The chemical problem on this face of the F0F1 ATP synthase delta subunit from Enterobacterales is that greasy and charged groups sit close together. The site is mostly helical, with leucine, isoleucine, methionine and phenylalanine side chains among carboxylates and amides. An antibody Fv has to cover the nonpolar surface without paying too much to strip water from its polar neighbours.

Target sequence: MSEFVTVARPYAKAAFDFAVEHNSVERWQDMLAFAAEVTKNDQMAELLSGALAPETLSEAFIAICGEQLDENGQNLIKVMAENNRLKVLPDVLGAIHSPARGQ

Starting Fv: VH: QVQLQQSGPRLVRPSQTLSLTCAISGDSDSESLAFLSWIRQSPSRGLEWLGRTILNIDPFNYYAVSVKSRITVNPDTSRNQFTLQLNSVTPEDTALYYCARSNDEQRNNNAFDYWGQGTLVTVSS VL: QSALTQPASVSGSPGQSITISCTGTSSKVGRYQAVSWYQQHPDKAPKVLLYDVSTRPSGVSSRFSGSKSGNTASLTISGLQAEDQADYHCSSGTSNLDIVFGGGTKLTVL

This is the structural model for those sequences.
């Protein structure tokens, strides 16, 4: 759990900085909240733990989220899937509520 | 013009497996089968989504919580079909069964824009 | 009981506007979930009218419009016509990724 928080911080910072620059903090919070719920769904555990290539995994995840992700949210998912980080999405959500550069 | 044609038995005995097939025709695009679902309708429960397959991930399926212990949805891309299997049926599974396709754009995955003709399945001894 | 609540019936006269509501708990119809609307004539499969709350597919009349406020979505039919007499269903995704439908509303055109 603490390892996930540490890994999540760069993603949360990037999302928060983007959201502030584009006056979209509430939208990003909504997108990340939904994506985090997807990672917690028990039928998704098989998808997230399987041997899918990162591109296939991100396409599936984005398709399941549907209209809840805009293009920028989709891009974050792609980057996180490429680095095998989708499981830290709940921690990214937690960090964006309290984005800290120095803790 | 996409069309969905259903087939399968109309009478099933309790405890048996309900099996239905949905054939897709008129597919002019390579990506027309992204999300395929089974939905049923009864007077007591209205419309009820049962599960779906996502064709760009083989084999990824996910199911309604209420039936997930008894259901399997299987794509058969070589025949341009997909099937429903519902195990251990009871009379409460009596319903009009539909297959349906969602728009394959990710933003529209719960918009069922094409529906099969419906198959009334009666579960009775 | 459906997770999305619709009135059982509504009625209107030709030319009038009517509104059908679809209300859920915040976890099921809240800000995270889009709502779709379907028209179903007797002995026919449902036909999608709206998705993403208010988007009309090609071929659907502009007399059909949608909106959402909080956990309540609304379908409005303006310029009511006899052929609008049908059942109307709303649907939405849920936090457990099920897709749920409302109980349906029978529209009678008087």
């Amino acid at each position: 759990m603490s390892e996930f928080v540490t890994v999540a911080r760069p993603y949360a910072k990037a999302a928060f900085d983007f959201a502030v620059e584009h006056n979209s903090v509430e939208r990003w919070q909504d997108m990340l909240a939904f994506a985090a719920e997807v990672t917690k769904n028990d039928q998704m555990a098989e998808l997230l733990s399987g041997a899918l290539a990162p591109e296939t995994l991100s396409e599936a995840f984005i398709a399941i989220c549907g209209e809840q992700l805009d293009e920028n949210g989709q891009n974050l998912i792609k980057v996180m899937a490429e680095n095998n980080r989708l499981k830290v999405l709940p921690d990214v959500l937690g960090a964006i509520h309290s984005p800290a550069r120095g803790q | 013009q996409v069309q969905l044609q259903q087939s399968g038995p109309r009478l099933v005995r309790p405890s048996q497996t309900l099996s239905l097939t949905c054939a897709i025709s008129g597919d002019s695009d390579s990506e027309s089968l992204a999300f395929l679902s089974w939905i049923r309708q009864s007077p007591s429960r209205g419309l009820e989504w049962l599960g779906r397959t996502i064709l760009n991930i083989d084999p990824f399926n996910y199911y309604a919580v209420s039936v997930k212990s008894r259901i399997t949805v299987n794509p058969d891309t070589s025949r341009n079909q997909f099937t429903l299997q519902l195990n251990s049926v009871t009379p409460e599974d009596t319903a009009l069964y539909y297959c349906a396709r969602s728009n394959d754009e990710q933003r529209n995955n719960n918009a069922f824009d094409y529906w099969g003709q419906g198959t009334l399945v009666t579960v009775s001894s | 009981q459906s997770a999305l609540t619709q009135p059982a019936s509504v009625s209107g006269s030709p030319g009038q506007s009517i509104t059908i509501s679809c209300t859920g708990t915040s976890s099921k119809v809240g800000r995270y979930q889009a709502v779709s609307w379907y028209q179903q004539h007797p002995d026919k499969a449902p036909k999608v009218l709206l998705y993403d709350v208010s988007t009309r597919p090609s071929g659907v009349s502009s007399r059909f419009s949608g909106s959402k406020s909080g956990n309540t979505a609304s379908l409005t039919i303006s310029g009511l016509q006899a052929e609008d007499q049908a059942d109307y269903h709303c649907s939405s995704g849920t936090s457990n990724l099920d897709i749920v439908f409302g109980g349906g509303t029978k529209l009678t055109v008087l």

HC and LC mark the binder's heavy and light chains, and numbering runs sequentially along each chain, not by an antibody scheme. All structures and binding effects here are computed, and none has been checked by experiment. Each variant is compared with its parent, the best design up to that point.

## Variant 1: HC R107K

Relative to the parent, HC R107K seems to leave predicted complex formation about the same. HC Arg107, in CDR-H3, only grazes target Gly66 and Glu67. Lysine keeps the positive charge, rests against target Ile62 and Gly66, and forms a main-chain hydrogen bond with the backbone of Glu67. Meanwhile, LC Tyr32 loses its backbone hydrogen bond to target Gln68. The gains and the loss may cancel, and arginine stays.

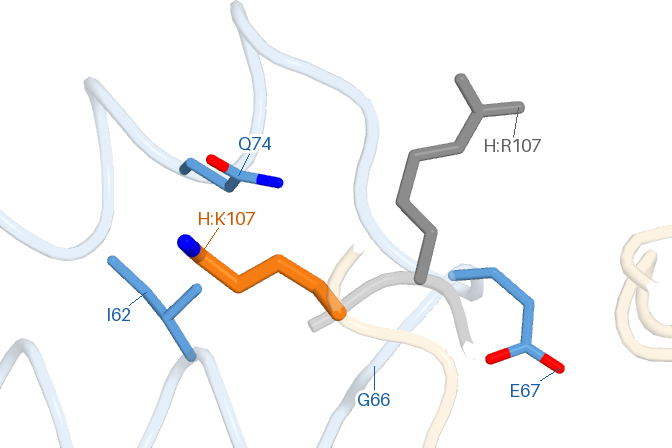
HC R107K near target Ile62, Gly66 and Glu67, with the old side chain gray, the new one orange and target residues blue. Dashes in these pictures mark polar contacts in a single prediction; the text goes by what most predictions agree on, which may be fewer bonds.

## Variant 2: HC N109D

HC N109D gives what is predicted to be a far poorer binder than the parent. HC Asn109, also in CDR-H3, hydrogen bonds to the backbone of target Ala63 and Ile64. The variant has no reliable bound structure, so the explanation is an inference: aspartate would put a negative charge against backbone carbonyls and near target Glu67, with little nonpolar surface to compensate. The mutation is dropped.

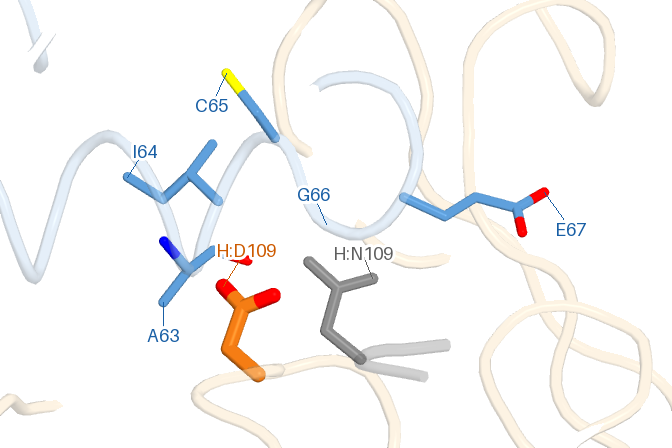
HC N109D beside the target stretch from Ala63 to Glu67.

## Variant 3: LC R31P

Modelled affinity following LC R31P falls sharply from that of the parent. LC Arg31, in CDR-L1, lies against target Glu26 and forms salt bridges with both Glu26 and Asp30. Proline cannot pair with those acids, and its ring may also distort the loop. Either could explain the result, but the variant cannot be placed with confidence. Arginine is retained.

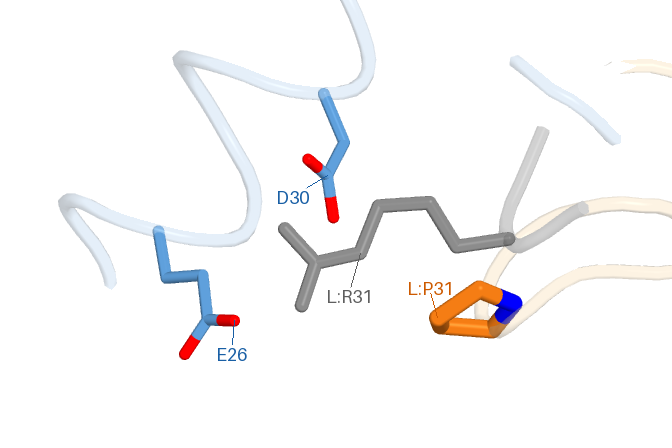
LC R31P overlaid on the parent's pose, with target Glu26 and Asp30.

## Variant 4: HC N109R and LC L97D

The variant carrying HC N109R and LC L97D is predicted to engage the target much less strongly than the parent does. LC Leu97, in CDR-L3, nestles among target Val38, Asn41, Met44 and Ile64, a largely nonpolar patch where a carboxylate should be costly to bury. At HC 109, a long cation replaces the amide that bonds to the target backbone. No dependable complex emerges, and the blame cannot be divided. Neither mutation is kept.

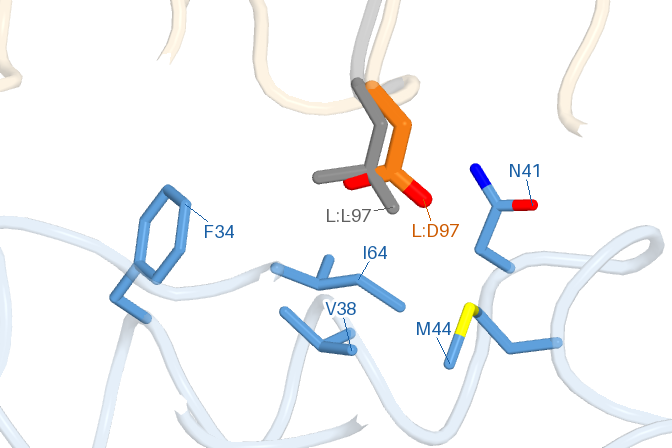
LC L97D overlaid on the parent's pose, among target Phe34, Val38, Asn41, Met44 and Ile64.

## Variant 5: LC L97T

Computed affinity following LC L97T turns out much lower. This time the leucine is replaced alone, and no charge is added. Threonine is shorter, branches close to the backbone and carries a hydroxyl, so it probably cannot fill the space against target Val38, Met44 and Ile64. Its own contacts are unresolved, and leucine stays.

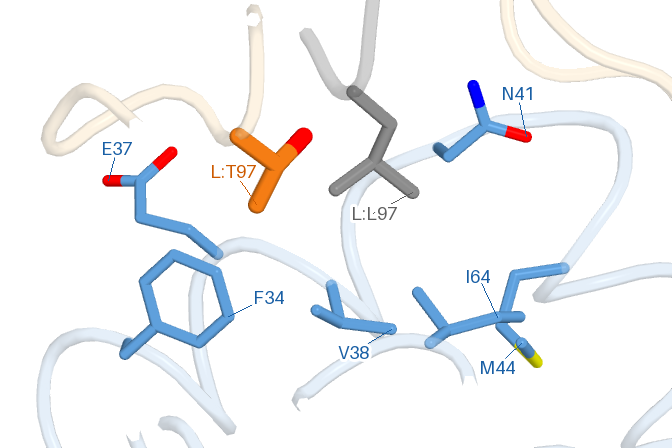
LC L97T facing target Val38, Asn41, Met44 and Ile64.

## Variant 6: LC R31Y and LC L97D

Set against the parent, the variant with LC R31Y and LC L97D shows far inferior predicted binding. Tyrosine removes the charge that pairs with target Glu26 and Asp30, while aspartate brings a charge to the leucine's nonpolar patch. Both are plausible causes, but there is no trustworthy structure and the effect of R31Y is not isolated. The parent is unchanged.

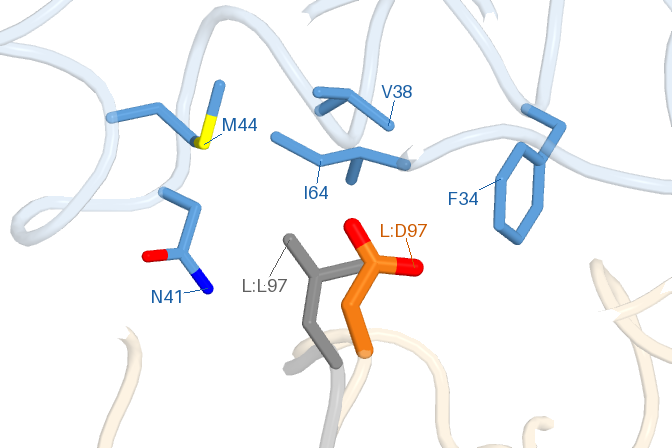
LC L97D from this pair, superimposed on the parent's pose near target Val38, Met44 and Ile64.

## Variant 7: HC F35W

Relative to the parent, HC F35W seems to disfavor complex formation in the model. HC Phe35, in CDR-H1, sits against target Ala63. Tryptophan is still aromatic, but its larger ring system may not fit so close to the helix. The bound geometry is too uncertain to confirm crowding, and phenylalanine remains.

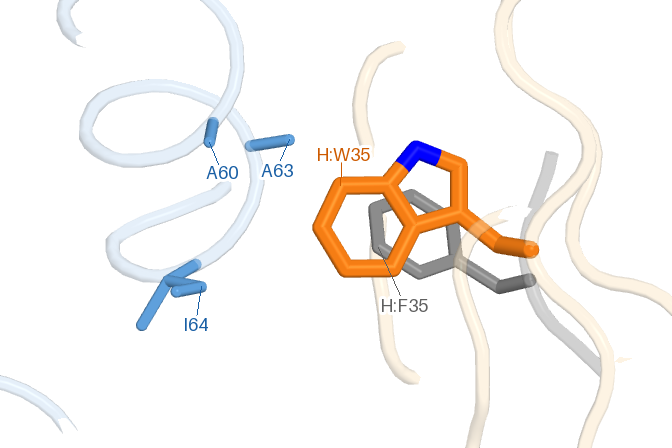
HC F35W next to target Ala60, Ala63 and Ile64.

## Variant 8: LC Q33V

With LC Q33V, the Fv is expected to be a poorer binder than the parent. LC Gln33, in CDR-L1, makes only glancing contact with target Phe34 and Gln68, and the valine variant gives no convincing pose. The contacts do not explain this loss, though a change in loop shape is possible. Glutamine is kept.

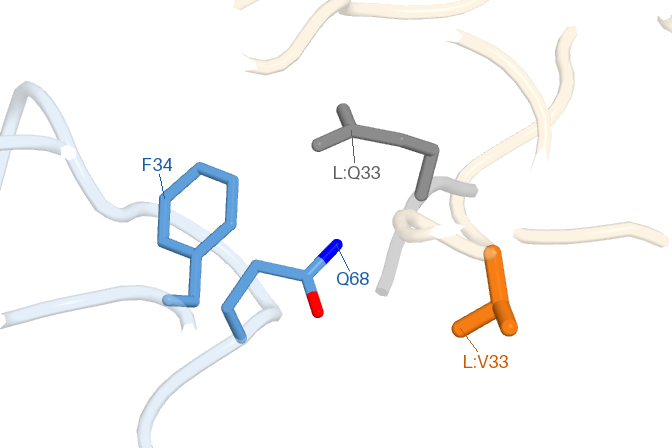
LC Q33V overlaid on the parent's pose, with target Phe34 and Gln68.

## Variant 9: LC L97Y

Predicted affinity following LC L97Y decreases steeply against the parent. Tyrosine offers plenty of surface, but it is longer and flatter than leucine and ends in a hydroxyl. Its placement is uncertain. Taken with the threonine result, this suggests that the patch around target Val38 and Met44 selects for shape as well as nonpolar character. Leucine stays again.

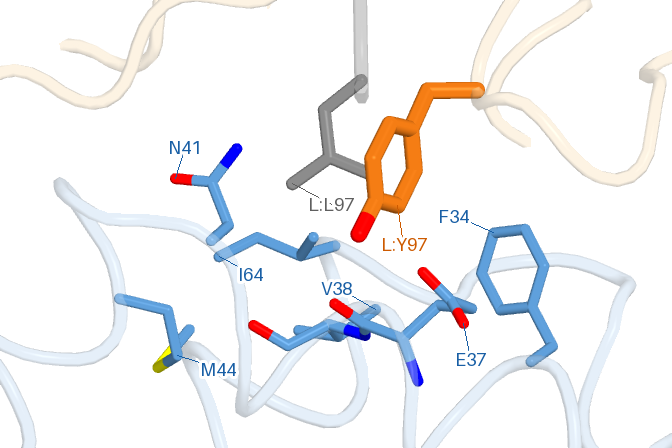
LC L97Y among target Phe34, Val38, Asn41, Met44 and Ile64.

## Variant 10: LC Y32F

The LC Y32F variant is modelled to engage the target about as strongly as the parent does. LC Tyr32, in CDR-L1, leans on target Asp30 and Phe34 and makes a backbone hydrogen bond to Gln68. Phenylalanine merely brushes target Gln68. The hydroxyl and those particular contacts therefore appear dispensable in this parent, but with no clear gain, tyrosine is retained.

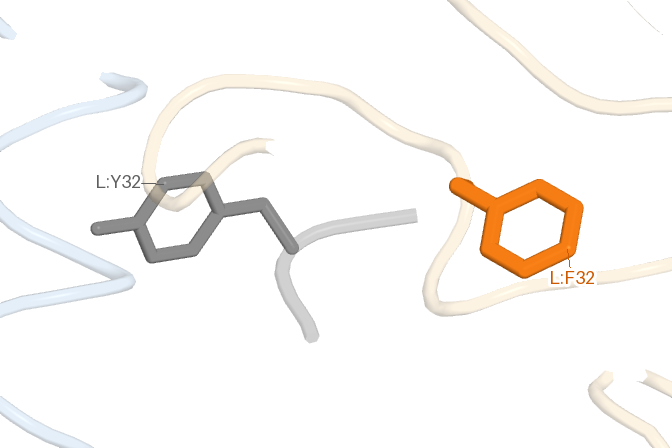
LC Y32F with the parent laid onto the variant's pose, and no target residue close enough to draw.

## Variant 11: HC I57Y

Computed affinity following HC I57Y turns out lower. HC Ile57, in CDR-H2, touches target Ala60. A bulky phenol may be harder to accommodate there than a compact aliphatic group, although no reliable pose is available to show it. The mutation is not carried forward.

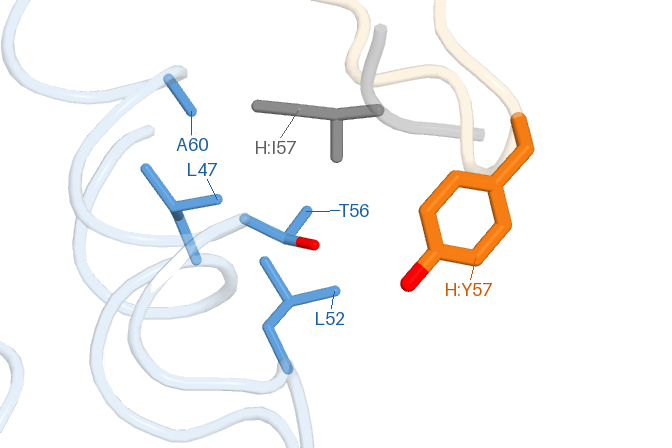
HC I57Y overlaid on the parent's pose, near target Leu47, Leu52, Thr56 and Ala60.

## Variant 12: HC D58K and HC N109Y

Set against the parent, the variant with HC D58K and HC N109Y shows far superior predicted binding. In CDR-H2, HC Asp58 has no consistent partner, whereas lysine reaches target Leu52, presumably using its methylene chain. In CDR-H3, HC Tyr109 trades the asparagine's hydrogen bonds for packing against target Ile62, Ala63 and Gly66. Small residues such as alanine and glycine can let a ring lie close to the backbone, which may explain why tyrosine suits a place that aspartate does not.

The whole binder also shifts. HC Leu55 now meets target Thr56 and Ala60, and LC Lys28 forms a salt bridge with target Glu37. The like-charge encounter between LC Asp52 and target Glu67 disappears, as does the backbone hydrogen bond from LC Tyr32 to target Gln68. Neither mutation is tested alone, so the credit belongs to the pair. This becomes the parent.

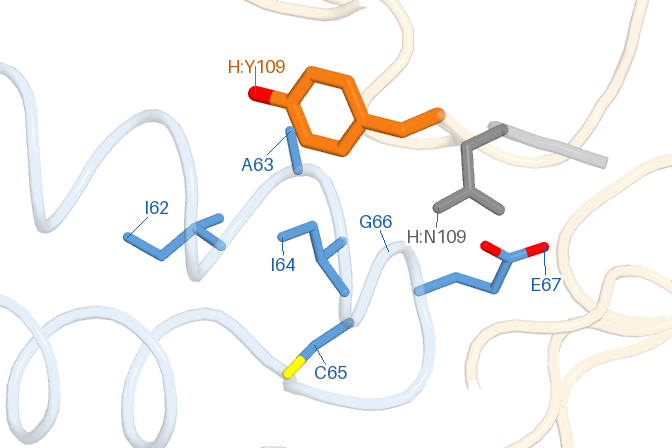
HC N109Y alongside the target segment from Ile62 to Glu67.

## Variant 13: LC Y32E and LC T94I

Relative to the new parent, LC Y32E with LC T94I is predicted to strongly disfavor complex formation. LC Tyr32 now rests on target Arg27 and Asp30, while LC Thr94, in CDR-L3, just skims target Phe34. Glutamate removes the ring that phenylalanine preserved and adds negative charge near target Asp30. That is a reasonable suspect, but the complex is poorly defined and the isoleucine could contribute. Both are discarded.

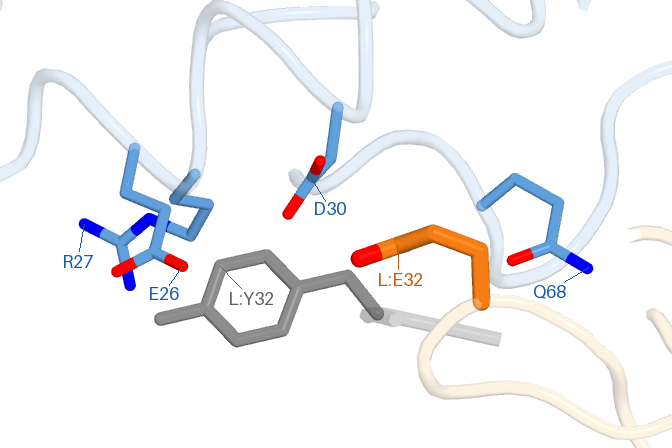
LC Y32E near target Glu26, Arg27, Asp30 and Gln68.

## Variant 14: HC R52T and LC S95T

HC R52T together with LC S95T is expected to make a much poorer binder than the parent. HC Arg52, in CDR-H2, has only marginal contact with target Ala63. LC Ser95, in CDR-L3, fits against target Phe34 and Glu37. An extra methyl might crowd that contact, or the arginine might support the binder's own loops. With both changed and no credible pose, the cause remains open, and neither is kept.

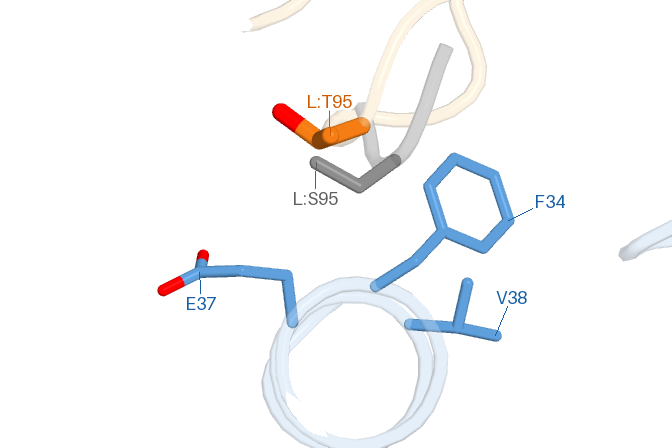
LC S95T beside target Phe34, Glu37 and Val38.

## Variant 15: HC I57E

Modelled affinity following HC I57E increases over that of the parent. In the shifted pose, HC Ile57 no longer holds a steady contact with the target, so the setting differs from the one in which tyrosine was tried. Glutamate finds no steady partner either, and the salt bridge between LC Lys28 and target Glu37 is lost. The contacts do not account for the gain, though a polar side chain may suit the position if it now faces solvent. The mutation is kept.

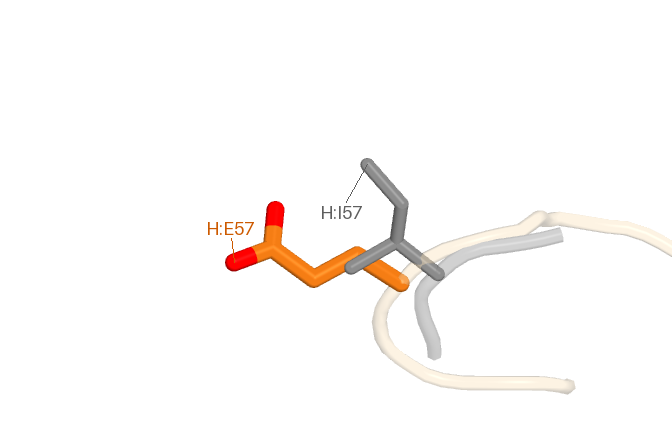
HC I57E, with no target residue near enough to be shown.

## The overall best design

The best design carries HC I57E, D58K and N109Y. Its predicted binding is far better than that of the starting Fv, with moderate confidence in the modelled interface.

Final Fv: VH: QVQLQQSGPRLVRPSQTLSLTCAISGDSDSESLAFLSWIRQSPSRGLEWLGRTILNEKPFNYYAVSVKSRITVNPDTSRNQFTLQLNSVTPEDTALYYCARSNDEQRNYNAFDYWGQGTLVTVSS VL: QSALTQPASVSGSPGQSITISCTGTSSKVGRYQAVSWYQQHPDKAPKVLLYDVSTRPSGVSSRFSGSKSGNTASLTISGLQAEDQADYHCSSGTSNLDIVFGGGTKLTVL

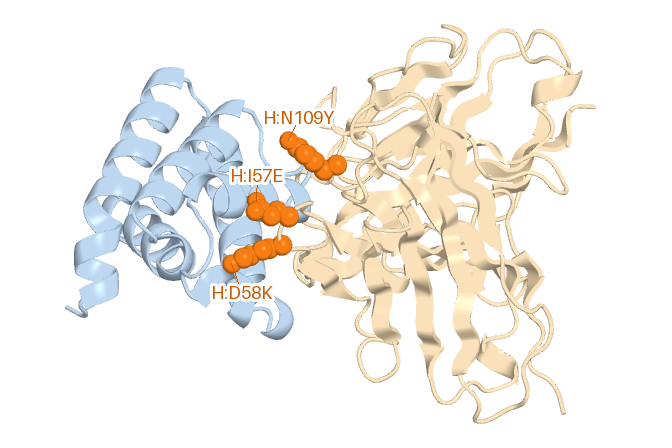
The whole final complex, with the target pale blue, the binder pale orange and the side chains changed by HC I57E, D58K and N109Y as orange spheres.

## What this target wants

The predictions favor a closely fitted nonpolar core. LC 97 prefers leucine against target Val38, Asn41 and Met44, and HC 35 prefers phenylalanine to tryptophan over target Ala63. HC Ile54, Leu55, Phe60 and Tyr62 extend this surface, although none is varied. Tyrosine at HC 109 and lysine at HC 58 are favored as a pair, with glutamate at HC 57 in that background.

At the edge, the models support a cation at LC 31 facing target Glu26 and Asp30, probably an aromatic ring at LC 32, and either arginine or lysine at HC 107, as compared in the starting pose. They argue against aspartate at HC 109 and against polar or oversized replacements for LC Leu97. They also suggest caution with LC Gln33 and, less certainly, HC Arg52 and LC Ser95, since a modest contact does not mean a position is free to change.